Engineer: The target is the crossover junction endodeoxyribonuclease RusA from Piscirickettsiaceae: MSREYRLTIGWPPTANTYYRRAGTVIYLSAKGRLFKKQVAQQLKALNLHGEGLKCRLSVTIGLYPPNRRAFDIDNRVKPVLDALQDGGLIVDDGQIDRLTVERFEKDPNKAGYCHVWLREAG

The starting nanobody, numbered sequentially, is: QVQLVESGGGLVQAGGSLRLSCAASRRPPDIYGMAWFRQAPGKEREFVAKIEFIDGSTTYGDSVKGRFTISRDNAEYLVYLQMDSLKPEDTAVYYCAADNNIISGTGEEYFSYWGQGTQVTVSS

Folding the sequences together gives this model.
């Protein structure tokens, strides 16, 4: 049986709010560092921080927004993948063969959240 | 904190149909799917059907495959079990359960939230 994981993480920042720019230098914003830290803590609590999946992966990211306003579904992907990599669940996002991003219903608790479903690619 | 409420149970003649519904009072973020189980008198609780929310995939127990259909309302945390071609052997209390496990499974141990159950009785 190939490995398969289902995770719930916080509402991810956009790439625009995840990074900051100072001249030609790009670095993580305070919001980006906080998001990455929160994901890492969650992975540690689930004993997934040392998993280091090396296989080819199929990844689905389900976005449950905090409100009903329109948003771009593609600009929150990289912060999610970066956080999973740095948190130790996957080794390198280059191992992903299939990536699906889908908008789901609004979070009734208005915080927003993100489901991540990882499975070995066949 | 999550309460699951089943409805739609009752008495039906063999060969008939029923549709069960399950509603959640609220949905914690870590619910990945929902399932139906059933328990006949004197028997262990048996897996009936499961739906995965992220991709809509379904899994059925062997005894109901081809006769029962699980479905979900995309905008709600409402799940249905359409039961067709009912047999007296389908008589049981039917329970709704919520799947909150990191790893997917069909055993009772993969489900932390359970409803009170609804009785289905199929007469010959």
């Amino acid at each position: 049986m190939s490995r398969e994981y289902r995770l719930t993480i916080g509402w991810p920042p956009t790439a625009n709010t995840y990074y900051r720019r100072a001249g030609t230098v790009i670095y993580l914003s305070a919001k980006g560092r906080l998001f990455k830290k929160q994901v890492a803590q969650q992975l540690k609590a689930l004993n997934l921080h040392g998993e280091g999946l090396k296989c080819r992966l199929s990844v689905t990211i389900g976005l449950y927004p905090p409100n009903r306003r329109a948003f771009d579904i593609d600009n929150r992907v990289k912060p999610v993948l970066d956080a999973l990599q740095d948190g130790g669940l996957i080794v390198d996002d280059g191992q992903i063969d299939r990536l699906t991003v889908e908008r789901f219903e609004k979070d009734p608790n208005k915080a927003g959240y993100c489901h991540v479903w990882l499975r070995e690619a066949g | 904190q999550v309460q699951l409420v089943e409805s739609g149970g009752g008495l039906v003649q063999a060969g008939g149909s029923l549709r069960l519904s399950c509603a959640a009072s609220r949905r914690p973020p870590d619910i990945y799917g929902m399932a139906w189980f059933r328990q006949a008198p004197g028997k262990e609780r048996e897996f009936v059907a499961k739906i995965e929310f992220i991709d809509g995939s379904t899994t059925y127990g062997d005894s109901v495959k081809g006769r029962f259909t699980i479905s979900r309302d995309n905008a709600e945390y409402l799940v249905y079990l359409q039961m067709d071609s009912l047999k007296p052997e389908d008589t049981a209390v039917y329970y709704c359960a919520a799947d909150n496990n990191i790893i997917s499974g069909t055993g009772e141990e993969y489900f932390s939230y359970w409803g009170q159950g609804t009785q289905v009785t199929v007469s010959s």

Analyst: Every structure here is modelled, so each effect on binding is a prediction rather than a measurement.

Engineer: What happens with Glu52Pro in CDR2 and Ile102Leu in CDR3?

Analyst: The candidate ranks worse than the start and has no reliable pose. Glu52 had a salt bridge to target Arg6, while Ile102 bonded to that residue's backbone and packed against target Leu46. Proline cannot form the bridge, but either substitution could be responsible.

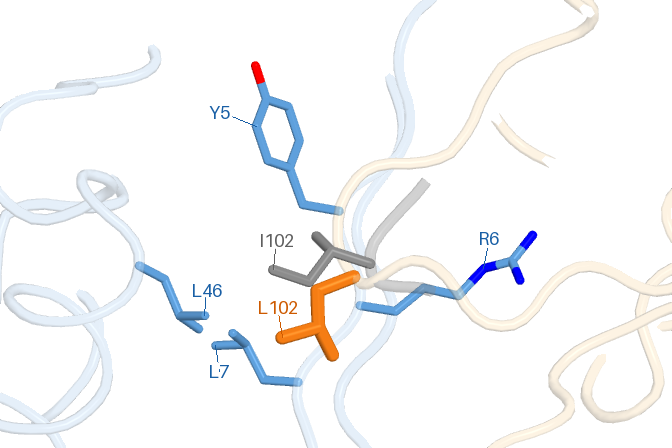
Ile102Leu beside target Tyr5, Arg6, Leu7 and Leu46, with the old side chain gray, the new one orange and the target's residues blue. The close-ups each come from a single predicted structure, whose polar contacts are dashed; a bond that most other predictions lack is treated as absent in the text.

Engineer: And Ile54Glu, in CDR2?

Analyst: Predicted affinity decreases, and the placement becomes uncertain. Ile54 rests on target Thr60, Phe104, His115 and Trp117, a largely aromatic patch that probably suits a hydrocarbon better than a charge.

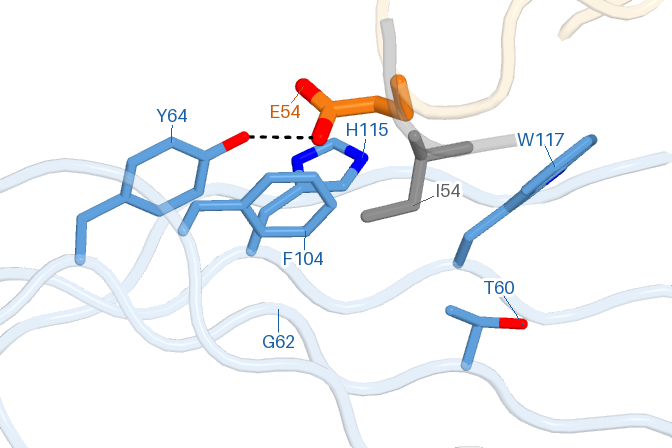
Ile54Glu among target Thr60, Phe104, His115 and Trp117.

Engineer: What about Asp99Asn in CDR3?

Analyst: It is a predicted loss, with no dependable pose. Asp99 forms another salt bridge to target Arg6. Asparagine is similar in shape but neutral, which suggests the charge matters.

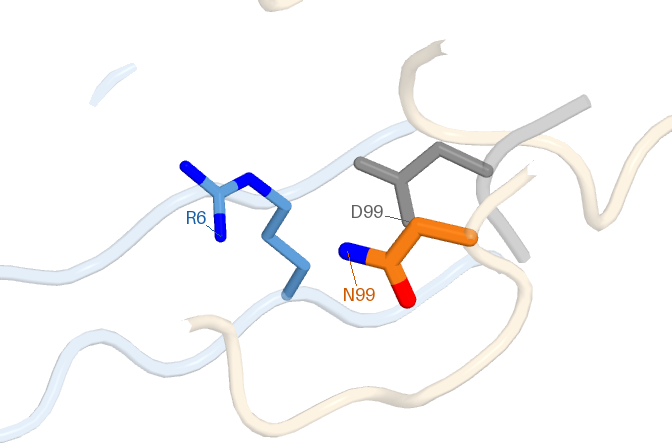
Asp99Asn next to target Arg6.

Engineer: How does Arg27Trp in CDR1 fare?

Analyst: The modelled interaction gets weaker, and the docking is unresolved. Arg27 hydrogen-bonds to target Tyr64 and Tyr113 and pairs with Glu105. A bulky, neutral ring is unlikely to replace that polar network.

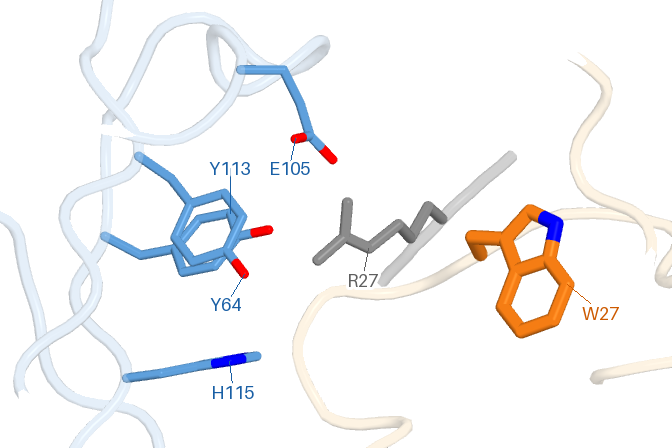
Arg27Trp near target Tyr64, Glu105 and Tyr113.

Engineer: What does Ser104Pro do in CDR3?

Analyst: It brings a large predicted gain and becomes the running best. Serine only grazed target Glu4 and Arg6, whereas proline packs against both. Binder Ile102 now also meets target Arg6, binder Ile103 meets target Tyr5, and the positive charge of binder Lys50 no longer sits near Arg6. Proline may hold the loop in a shape that fits this strand.

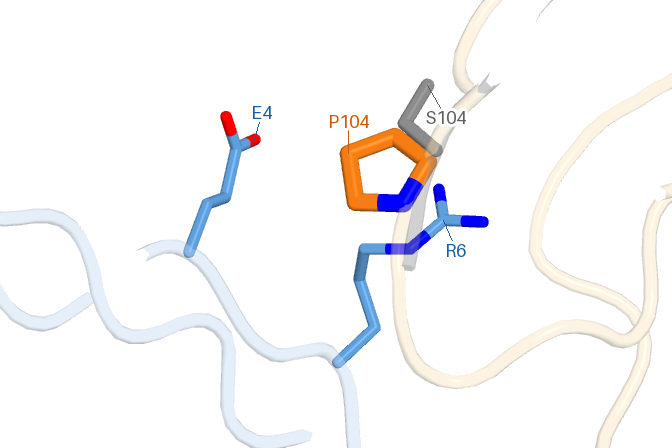
Ser104Pro beside target Glu4 and Arg6.

Engineer: Building on that, what about Tyr32Asn in CDR1 with Asn101Gln in CDR3?

Analyst: That ranks far worse, without a credible pose. Tyr32 packs against target Arg6, Leu7 and His115 and hydrogen-bonds to Thr8, while Asn101 makes a backbone hydrogen bond with Arg6. Losing the ring may be costly, though the two effects cannot be separated.

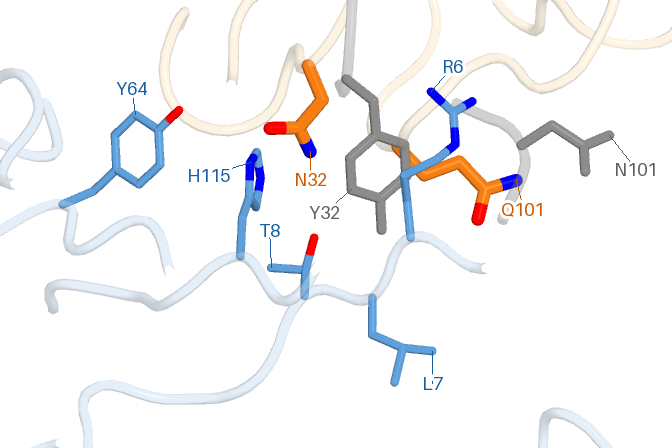
Tyr32Asn and Asn101Gln laid onto the earlier pose, near target Arg6, Leu7, Thr8 and His115.

Engineer: And Tyr32Met with Ile102Trp?

Analyst: Predicted affinity decreases sharply, and no binding mode is clear. Methionine lacks tyrosine's ring and hydroxyl, and tryptophan may be too large where Ile102 met target Arg6 and Leu46.

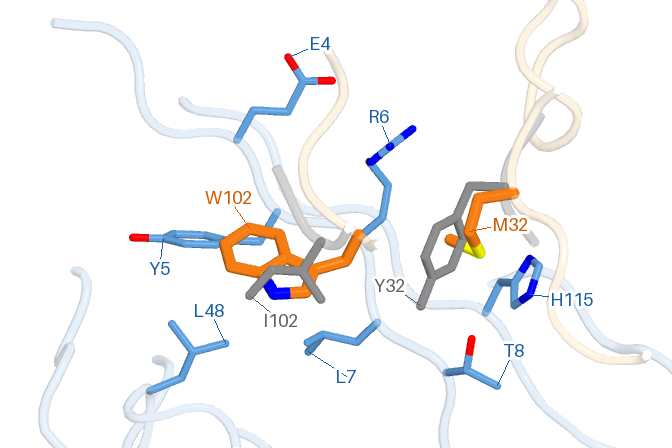
Ile102Trp and Tyr32Met overlaid on the earlier pose, along target Glu4 to Thr8, Leu48 and His115.

Engineer: How about Asp30Lys in CDR1 with Pro104Val?

Analyst: The modelled interaction gets much weaker, with the pose in doubt. Asp30 only brushed target Thr8, while Pro104 packed against target Glu4 and Arg6. Either the charge reversal or a looser loop could explain it.

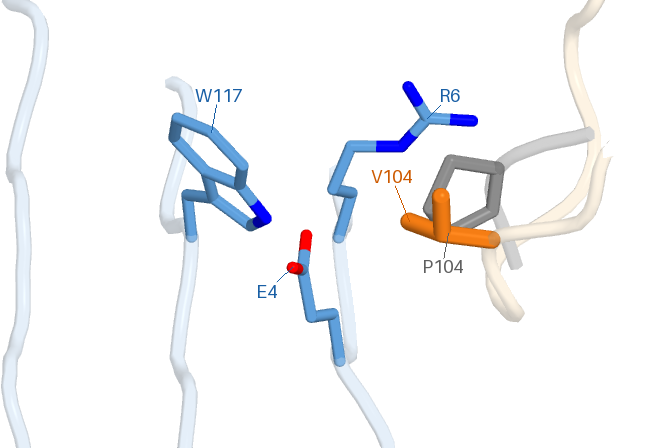
Pro104Val near target Glu4, Arg6 and Trp117.

Engineer: What comes of Tyr32Arg and Asn101Tyr?

Analyst: A large predicted loss, and no trustworthy placement. Both original residues contact target Arg6. An incoming arginine could repel it, and the new tyrosine could crowd the backbone bond at binder position 101.

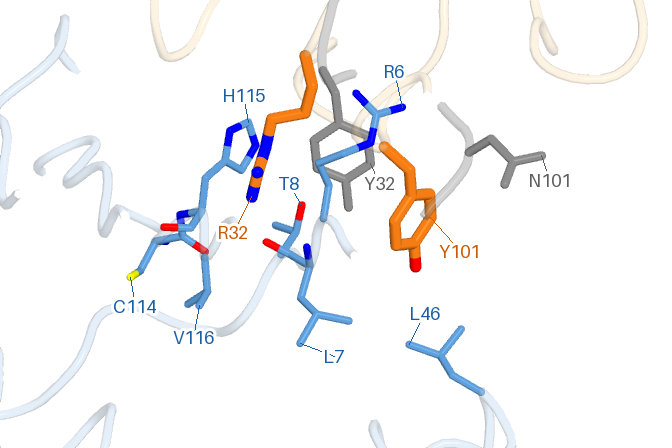
Asn101Tyr and Tyr32Arg laid onto the earlier pose, near target Arg6, Thr8, Leu46 and His115.

Engineer: And Phe53Asp in CDR2 with Ile103His in CDR3?

Analyst: This candidate ranks better and takes over as the running best. His103 keeps the packing on target Tyr5 and adds a hydrogen bond to the backbone of Glu4, which isoleucine's side chain cannot make. Phe53 hardly reached target Phe104, Asp53 has no steady contact, and binder Ile102 stops packing on target Arg6. The new bond is a plausible cause, but neither substitution is tested alone.

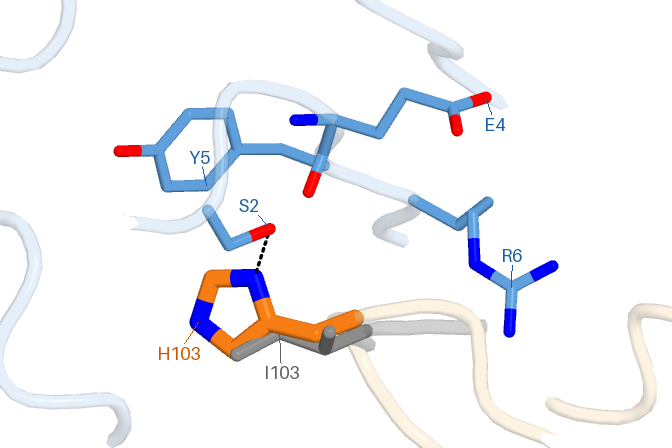
Ile103His beside target Ser2, Glu4, Tyr5 and Arg6.

Engineer: From there, what about Tyr32Ser with Pro104His?

Analyst: Predicted affinity decreases greatly, leaving the pose undefined. Serine is probably too short to reach target Thr8 and His115 as tyrosine does, and histidine gives up proline's rigidity beside target Glu4 and Arg6.

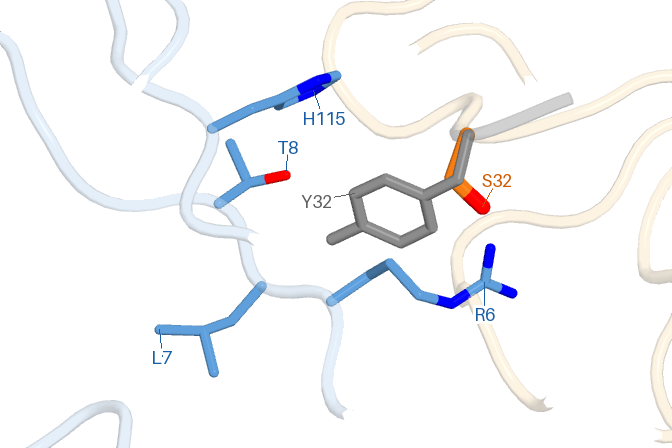
Tyr32Ser overlaid on the earlier pose, near target Arg6, Leu7, Thr8 and His115.

Engineer: And Asn101Tyr with Pro104Trp?

Analyst: It ranks far worse, and the complex cannot be placed with confidence. Two large rings replace compact residues that both touched target Arg6, so crowding is possible.

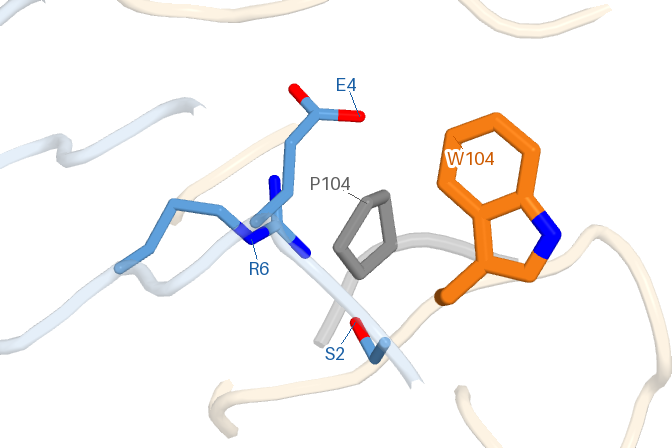
Pro104Trp laid onto the earlier pose, beside target Ser2, Glu4 and Arg6.

Engineer: What happens with Pro29His in CDR1 and Ile102Val?

Analyst: Predicted affinity increases, making this the running best. His29 retains proline's backbone bonds with target Thr8 and His115 and its packing on Tyr113. Its polar ring adds hydrogen bonds to the target loop at Asp107 and Asn109. Val102 keeps target Leu46 and the backbone pairing with Arg6, trades Leu48 for Tyr5, and adds another bond to Arg6. Framework Tyr77 also meets target Pro108. Either substitution, or both, may contribute.

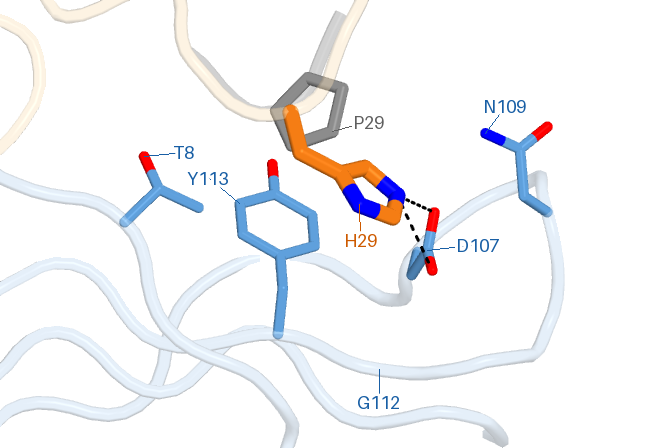
Pro29His near target Thr8, Asp107, Asn109 and Tyr113.

Engineer: What does Tyr32Asp do alone?

Analyst: The modelled interaction gets far weaker, with no convincing pose. This isolates position 32: even a negative charge near target Arg6 apparently cannot replace the ring's packing and the bonds to Thr8. That fits every earlier candidate lacking this tyrosine.

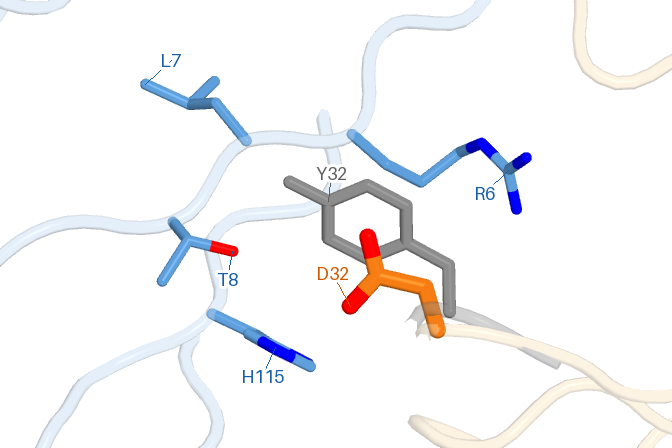
Tyr32Asp overlaid on the earlier pose, beside target Arg6, Leu7, Thr8 and His115.

Engineer: And Asp30Met?

Analyst: It ranks worse. Aspartate only skimmed target Thr8 and His115, whereas methionine packs on Thr8, and binder His103 gains a backbone bond with target Arg6. These added contacts do not explain the result.

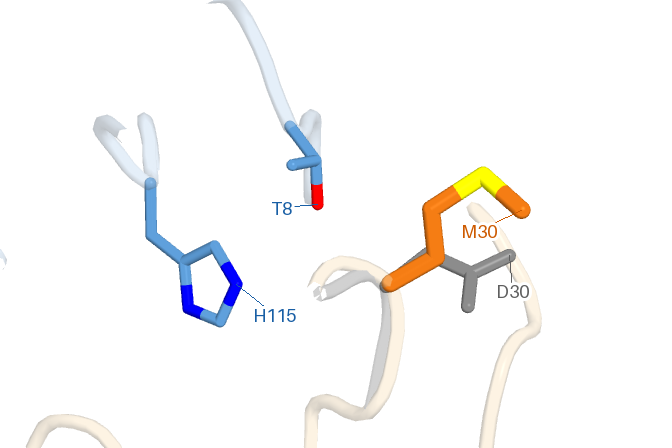
Asp30Met near target Thr8 and His115.

Engineer: How about Asp30Glu with Pro104Leu?

Analyst: The pair gives a predicted loss. Glu30 stays marginal, and Leu104 still packs on target Glu4 and Arg6. Binder Tyr32 and His103 gain hydrogen bonds with Arg6, but binder Lys50 again lies near its like charge. That repulsion or a more flexible loop may outweigh the new bonds.

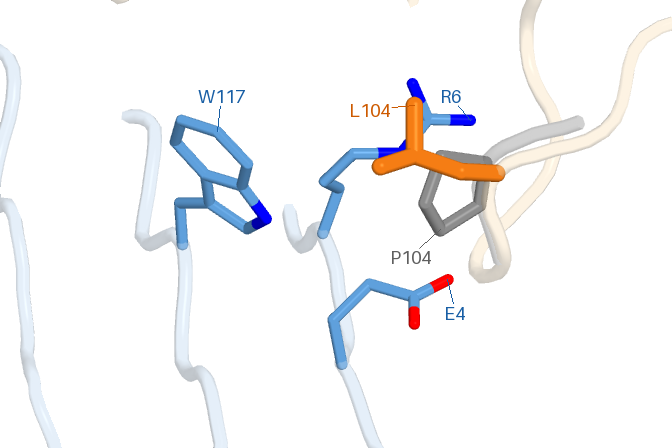
Pro104Leu beside target Glu4, Arg6 and Trp117.

Engineer: And His29Pro with Val102Pro?

Analyst: Predicted affinity decreases steeply. Pro29 keeps target Tyr113 and His115 but loses the bonds to Thr8, Asp107 and Asn109, and binder Tyr77 leaves target Pro108. Pro102 retains a backbone link to target Arg6 but no longer packs on Tyr5 or Leu46. Earlier running bests carried Pro29, so Pro102, which lacks a backbone NH, may add to the damage.

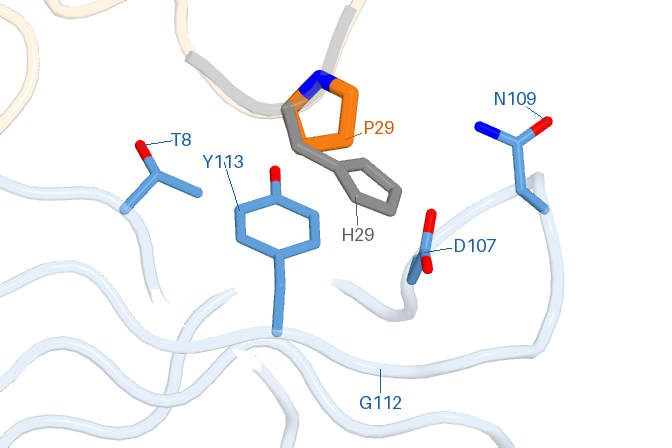
His29Pro near target Thr8, Asp107, Asn109 and Tyr113.

Engineer: Which design comes out best overall?

Analyst: The one carrying Pro29His, Phe53Asp, Ile102Val, Ile103His and Ser104Pro. It ranks far better than the start, with moderate confidence in its predicted interface: QVQLVESGGGLVQAGGSLRLSCAASRRPHDIYGMAWFRQAPGKEREFVAKIEDIDGSTTYGDSVKGRFTISRDNAEYLVYLQMDSLKPEDTAVYYCAADNNVHPGTGEEYFSYWGQGTQVTVSS

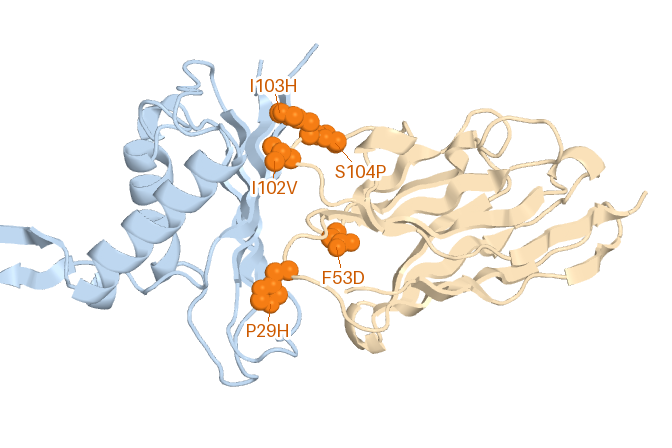
The whole final complex, with the target pale blue, the binder pale orange and the side chains that differ from the start as orange spheres.

Engineer: So what does this target want from a binder?

Analyst: The predictions favor a binder built around target Arg6, with acidic partners at binder positions 52 and 99 and backbone hydrogen bonds from 101 and 102. They favor tyrosine at 32 for packing and bonding to target Thr8, a hydrophobic residue at 54 for the aromatic patch, and proline at 104, the clearest single gain. Histidines at 29 and 103 and a compact valine at 102 also look suitable, though each arrives with another substitution. In the final model, binder Asp55 adds a salt bridge to target Arg119.

The predictions argue against replacing Tyr32, neutralizing Asp99, putting an acid at 54, or placing tryptophan at 27 or methionine at 30. Less certainly, they disfavor large rings at 101, 102 and 104, proline at 52 or 102, and positive charge close to target Arg6.